# Mutations in a nanobody against a Francisellaceae DUF4280 domain-containing protein

Target, the DUF4280 domain-containing protein: MSNFVVNNALLKCSFGTTPTPLTILPKGSLVKGQSQLAATINDHIPMVNIKPFGMCNSPSNPAGMGKPIVPTPCPCVPIIPSPWTPPATKTKVNGQPALLKNAICMCVWGGQISINTPGQMIITAK

Starting nanobody (VHH): QVQLVESGGGLVQAGGSLRLSCGASGTTESIEIMGWYRQASGKQRELVASIYKVGYPIYADSVKGRFTISRDNAKNTVYLQMNSLKPEDTAVYYCKAILVRGGRPSHYWGQGTQVTVSS

The two are predicted to dock like this:
Amino acid sequence: MSNFVVNNALLKCSFGTTPTPLTILPKGSLVKGQSQLAATINDHIPMVNIKPFGMCNSPSNPAGMGKPIVPTPCPCVPIIPSPWTPPATKTKVNGQPALLKNAICMCVWGGQISINTPGQMIITAK
Amino acid sequence: QVQLVESGGGLVQAGGSLRLSCGASGTTESIEIMGWYRQASGKQRELVASIYKVGYPIYADSVKGRFTISRDNAKNTVYLQMNSLKPEDTAVYYCKAILVRGGRPSHYWGQGTQVTVSS
Repeated sequence: MSNFVVNNALLKCSFGTTPTPLTILPKGSLVKGQSQLAATINDHIPMVNIKPFGMCNSPSNPAGMGKPIVPTPCPCVPIIPSPWTPPATKTKVNGQPALLKNAICMCVWGGQISINTPGQMIITAK
Repeated sequence: QVQLVESGGGLVQAGGSLRLSCGASGTTESIEIMGWYRQASGKQRELVASIYKVGYPIYADSVKGRFTISRDNAKNTVYLQMNSLKPEDTAVYYCKAILVRGGRPSHYWGQGTQVTVSS
């Protein structure tokens, strides 16, 4: 059992300097938890669902090209090719596995993206 | 093979403007990020600006408010409008594209166009 994730959930990245809110766009039937749109594992699209985490400390991020070897943050430029994992096993939103608080996704620059607050604290699922 | 061709570089006086263009060819796949990097003599190549397919721009702090990046997805072309140019903007400007294939980024570079800002 884990908390159901909704719009405005607060995300963090292991290389990011600042948390950022999850944005869920309306799709098909409007499925909500506590008056916010419900998230699925497919809500991982850069600059649509997941916006920059402030600056980035990843040495693999090409936006840091030319910066000193001692870490100097560079612009966060997320690329997140795969859905959130693990998926909910019992709960779907518009035919897609629901996003639960325990899920992560990966930025190609090595950052692990996790859910700090799920946007609601009442509804749990699996 | 993806090819990037820059144009619009040249010599300009400080305070002037230039518009760079870069067209991508050799792919039918969408390009996730297009952008501009620059390399001044004796320095490493650095980010100037990037723009996602969805239109979200990212700027280096040194150019915010002076440079504007835009893209035309139908033409696979990225533009950099450079205003209020300073001598420290003098560099070779390289177009960059990033495509995602099989979950991995593929990086492509143009050959560069010289921008020279005289005082």

The site is largely nonpolar and consists mostly of target loops. The binder's CDR1 meets target Ile79, CDR2 lies against Met47, Val77 and Pro78, and CDR3 covers Val108 and Trp109, while the framework contacts Pro62, Ala63, Met65 and Gly66. Numbering is sequential along each chain.

All structures and outcomes here are computed, and none is measured in a laboratory. Each design is made from, and compared with, the best one so far, called the template.

## 1. Val100→Ile

With Val100→Ile in CDR3, predicted binding is essentially untouched. Valine only grazes target Ile79 and Pro81, whereas isoleucine, one carbon larger, packs against both. The closer fit brings no evident gain, and the template keeps valine.

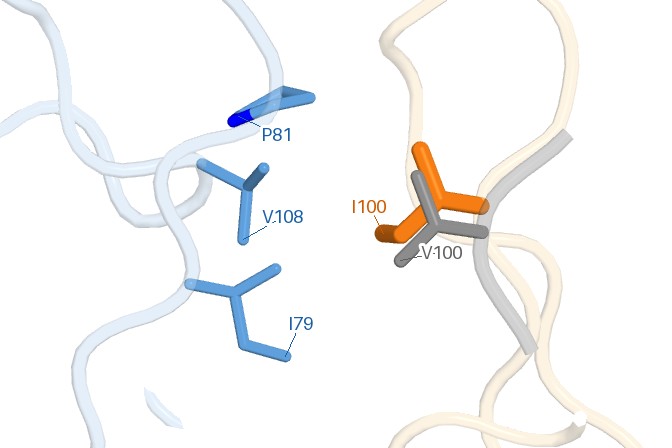
Val100→Ile beside target Ile79, Pro81 and Val108, with the old side chain gray, the new one orange and target residues blue. Dashes in these pictures mark polar contacts in a single prediction; only those that persist from model to model count as bonds in the text.

## 2. Gly103→Gln

The Gly103→Gln variant gains predicted affinity. This CDR3 glycine makes only glancing contact with target Pro81 and Val108. Glutamine rests on Pro81 and hydrogen-bonds to the target's Met106 backbone, so the benefit plausibly comes from a side chain long enough to reach this surface. Gln103 enters the template.

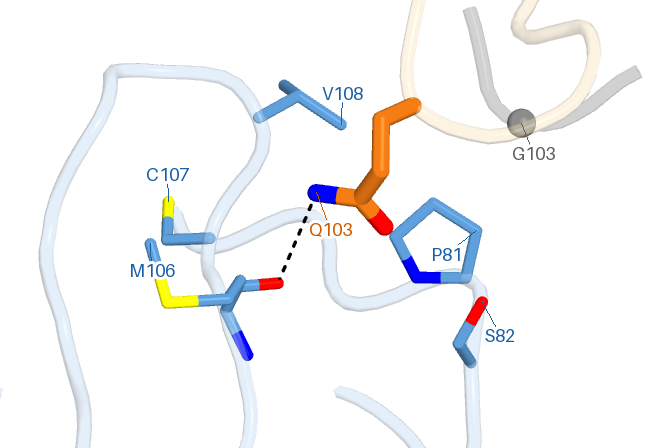
Gly103→Gln with target Pro81, Met106 and Val108.

## 3. Tyr56→Phe

With the template as the baseline, Tyr56→Phe in CDR2 leaves predicted affinity about level. Both rings lie against target Met47, suggesting that the tyrosine hydroxyl contributes little. Tyr56 stays.

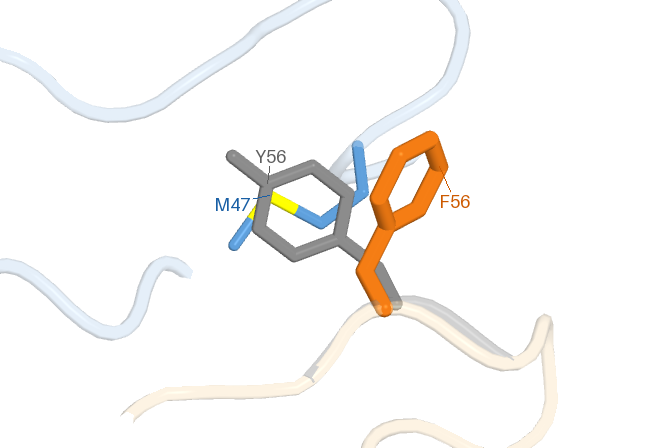
Tyr56→Phe next to target Met47.

## 4. His107→Tyr

For His107→Tyr in CDR3, computed affinity roughly matches the template's. Histidine touches target Pro62 and Trp109, and tyrosine keeps only Trp109. Binder Tyr37 also loses its hydrogen bond to the Pro62 backbone, though new nonpolar contacts with target Val48 and Val108 may compensate. The mutation is not kept.

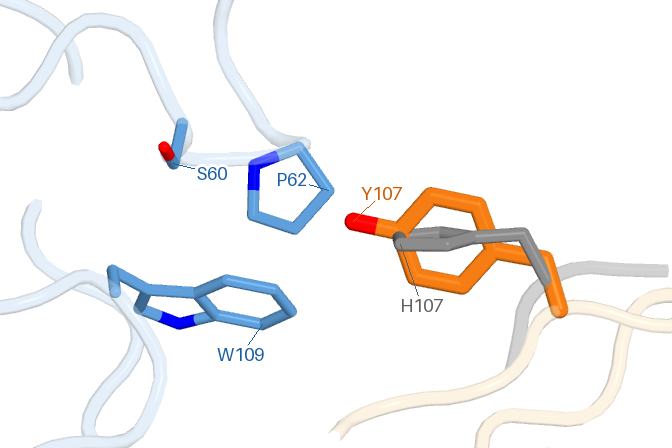
His107→Tyr with target Pro62 and Trp109.

## 5. Ser50→Tyr

The sequence containing Ser50→Tyr is predicted to bind more tightly. The small CDR2 serine has no stable contact with the target, but tyrosine reaches target Val77. Covering this nonpolar side chain with a ring probably outweighs the loss of some framework packing. Tyr50 is carried forward.

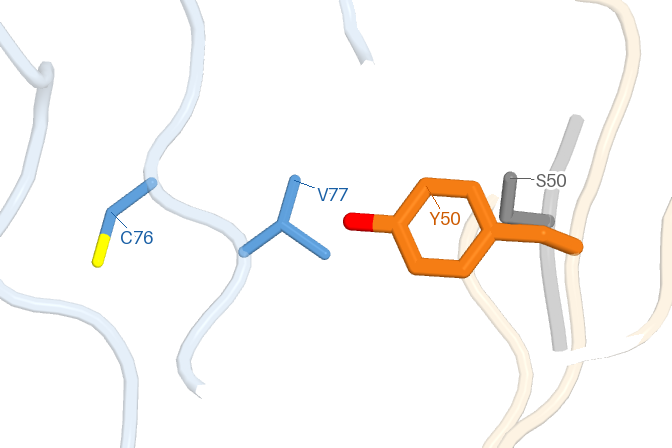
Ser50→Tyr near target Cys76 and Val77.

## 6. Val100→Ile

Made on the current template, Val100→Ile is expected to compromise binding. Valine now contacts target Ile79, Pro81 and Val108, while isoleucine contacts only the first two. The same mutation was neutral before Gln103 and Tyr50 arrived, so the adjusted interface may have less room for the extra carbon. Valine remains.

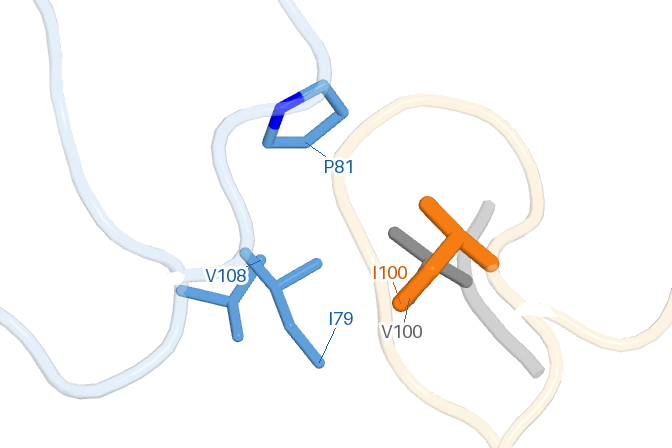
Val100→Ile among target Ile79, Pro81 and Val108.

## 7. Pro105→Glu

The Pro105→Glu variant roughly keeps its predicted affinity. Both residues at this CDR3 position lie against target Val108 and Trp109. Glutamate's methylene groups may stand in for the proline ring, with the charge left facing solvent. The template is unchanged.

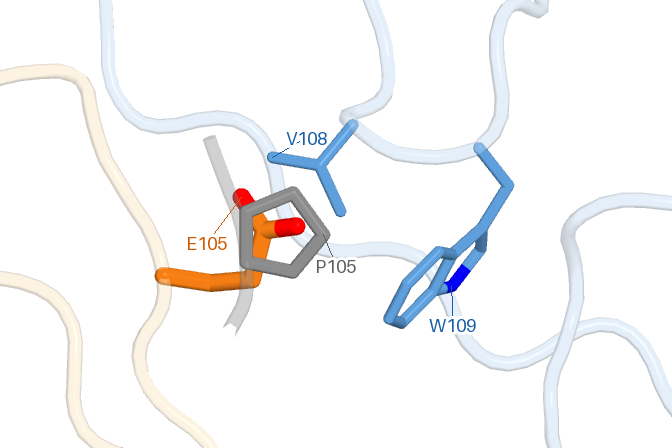
Pro105→Glu against target Val108 and Trp109.

## 8. Ile98→Tyr

Relative to the template, Ile98→Tyr lowers predicted affinity sharply. The CDR3 isoleucine packs against target Pro62 and Trp109. With tyrosine, the complex cannot be modelled reliably, so the new contacts are unknown. A long, rigid ring may simply not fit this space. Ile98 is retained.

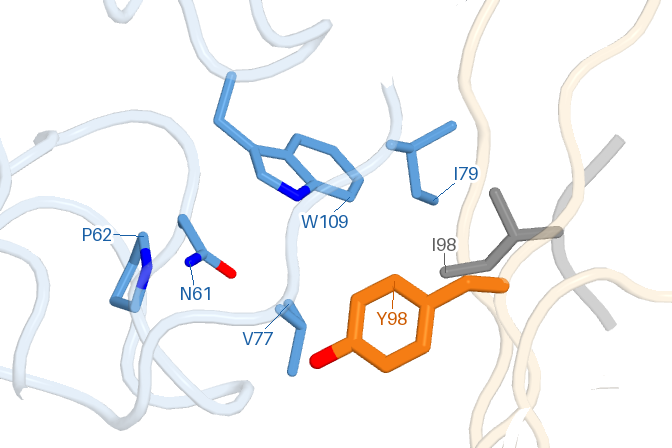
Ile98→Tyr with target Pro62, Val77, Ile79 and Trp109.

## 9. Tyr52→Gln

For Tyr52→Gln in CDR2, computed affinity falls below the template's. Tyrosine packs against target Pro46, Met47 and Pro78 and hydrogen-bonds to the Pro78 backbone. Glutamine preserves a bond to that backbone but shifts its packing to Val77 and Ile79. The hydrogen bond alone thus seems insufficient without the broad ring, and Tyr52 stays.

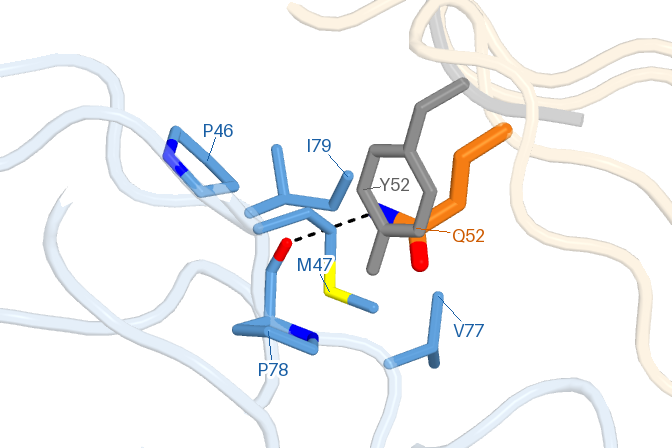
Tyr52→Gln with target Pro46, Met47, Val77, Pro78 and Ile79.

## 10. Tyr52→His

The sequence containing Tyr52→His is predicted to bind more loosely. Histidine still touches target Met47 but loses Pro46, Pro78 and the backbone hydrogen bond. Its smaller, more polar ring apparently cannot span the patch that tyrosine covers. The mutation is dropped.

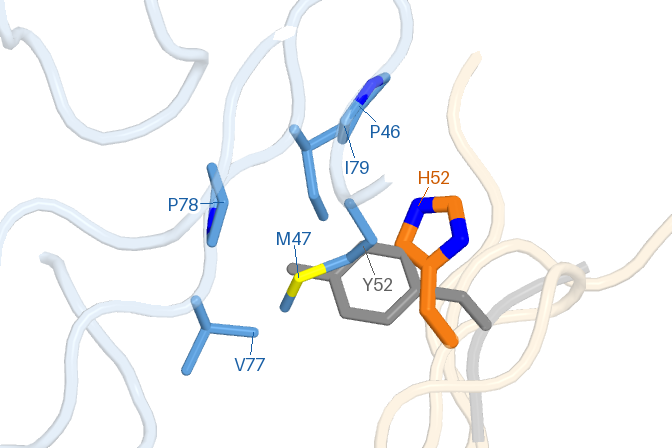
Tyr52→His near target Pro46, Met47 and Pro78.

## 11. Pro57→Thr and Leu99→Glu

Pro57→Thr in CDR2 and Leu99→Glu in CDR3, made together, are expected to improve binding. Neither position makes a lasting target contact before or after. The framework gains packing against target Ala63, Met65 and Gly66, while the binder's loops lose some elsewhere. These shifts do not clearly explain the gain, and neither mutation can be credited alone. Both join the template.

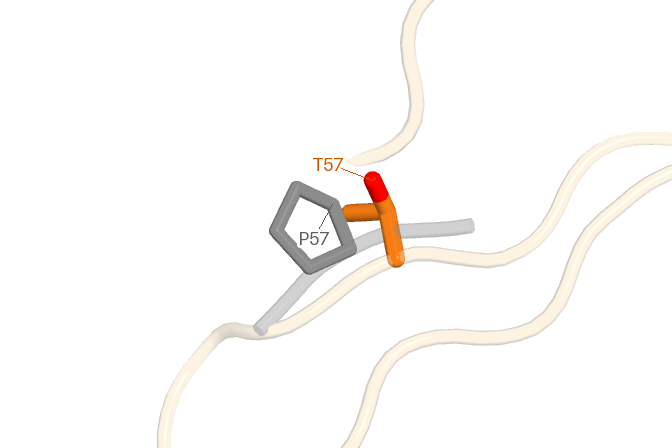
Pro57→Thr, with no target residue close enough to be drawn.

## 12. Val100→Phe

The Val100→Phe variant loses a great deal of predicted affinity. In this template valine contacts target Ile79 and Pro81, whereas phenylalanine contacts Ile79 and Val108. Binder Gln103 trades its hydrogen bond to the target's Met106 backbone for one to Ser82, and binder Tyr52 loses its packing on Pro78. The bulky ring probably displaces its neighbours, and valine is kept.

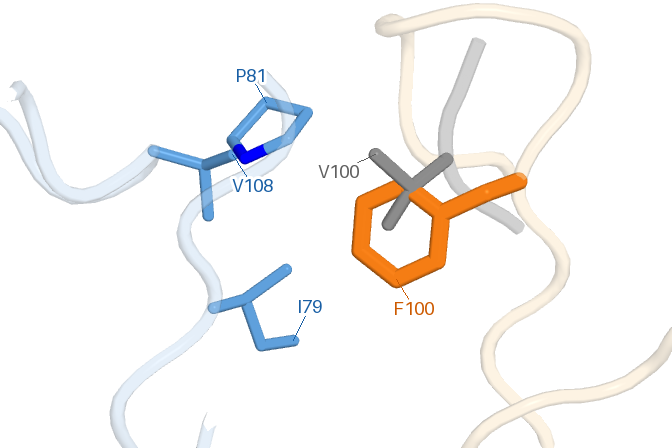
Val100→Phe among target Ile79, Pro81 and Val108.

## 13. Tyr56→Gly

Against the template, Tyr56→Gly raises predicted affinity. Tyrosine lies on target Met47, which glycine hardly reaches, but binder Val54 now meets target Val48 and binder Glu32 meets Ile79. Since phenylalanine made little difference here, removing the ring or freeing the backbone may be what lets CDR2 settle. Gly56 is adopted.

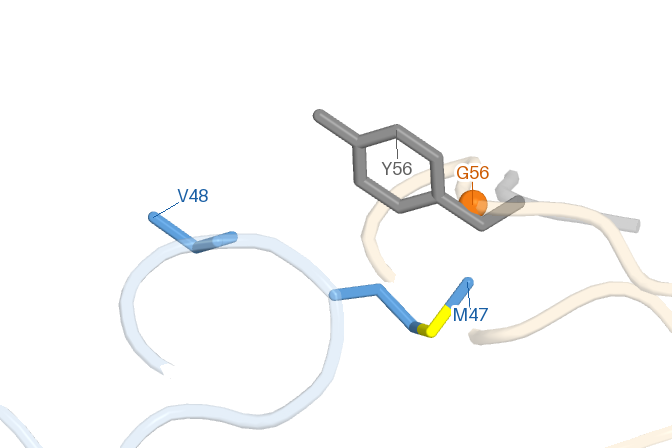
Tyr56→Gly near target Met47 and Val48.

## 14. Gln103→Met

For Gln103→Met, computed affinity is about equal to the template's. Methionine gives up the hydrogen bond to the target's Met106 backbone, keeps the Pro81 contact and adds packing against Met106 and Val108. Nonpolar contact can apparently replace the bond when the side chain has similar reach. Gln103 remains.

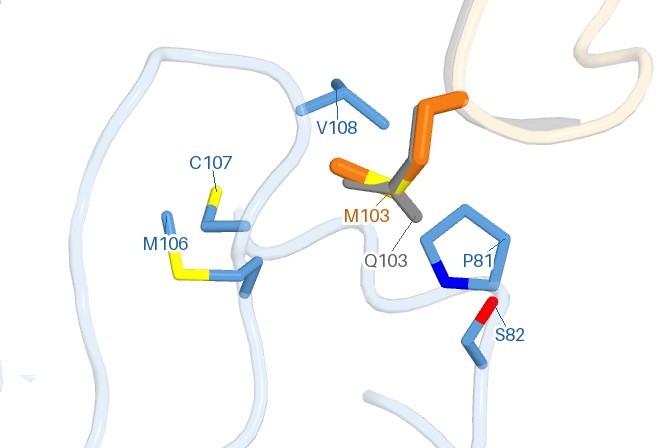
Gln103→Met with target Pro81, Met106 and Val108.

## 15. Tyr50→Ser

The sequence containing the reversion Tyr50→Ser is predicted to bind less tightly. Serine loses the contact with target Val77 and forms no steady replacement. This mirrors design 5 and supports a contribution from the ring in both backgrounds. Tyr50 stays.

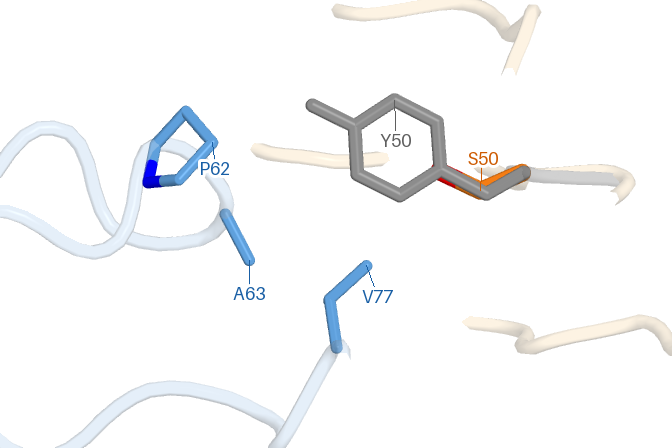
Tyr50→Ser near target Pro62, Ala63 and Val77.

## 16. Tyr52→Asn

With Tyr52→Asn, binding is expected to be severely compromised. Asparagine hydrogen-bonds to the backbone of target Pro46 instead of Pro78 and keeps none of tyrosine's packing on Pro46, Met47 and Pro78. As with glutamine and histidine, a smaller polar residue seems unable to cover this patch. The template keeps Tyr52.

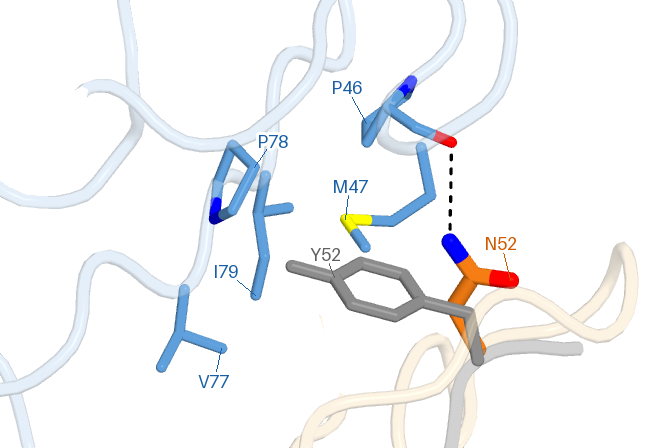
Tyr52→Asn near target Pro46, Met47 and Pro78.

## The best design

Design 13 is the best overall, carrying Ser50→Tyr, Tyr56→Gly, Pro57→Thr, Leu99→Glu and Gly103→Gln. It is predicted to bind far better than the starting nanobody, and its interface is modelled with confidence.

Its sequence: QVQLVESGGGLVQAGGSLRLSCGASGTTESIEIMGWYRQASGKQRELVAYIYKVGGTIYADSVKGRFTISRDNAKNTVYLQMNSLKPEDTAVYYCKAIEVRGQRPSHYWGQGTQVTVSS

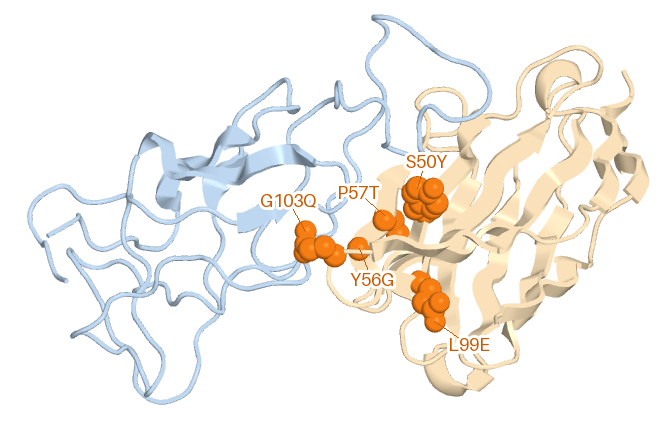
The whole final complex, with the target pale blue, the binder pale orange and side chains that differ from the start as orange spheres.

## What the target wants from a binder

In CDR2, the predictions favor two aromatic contacts: binder Tyr50 on target Val77, and binder Tyr52 across target Pro46, Met47 and Pro78, with a hydrogen bond to the Pro78 backbone. At binder position 56 they prefer glycine to a ring. Thr57 and Glu99 are supported only as a pair.

In CDR3, they favor compact aliphatic residues, with binder Ile98 against target Trp109 and binder Val100 against Ile79 and Pro81. Binder position 103 benefits from a long side chain, glutamine or methionine, reaching target Pro81 and Met106. Positions 105 and 107, beside target Trp109, tolerate glutamate and tyrosine respectively. Framework contacts with target Pro62, Ala63, Met65 and Gly66 complete the interface, although no mutation tests them directly.

The changes to avoid, by these predictions, are added bulk at binder positions 98 and 100, especially aromatic rings, and smaller polar residues in place of Tyr50 or Tyr52.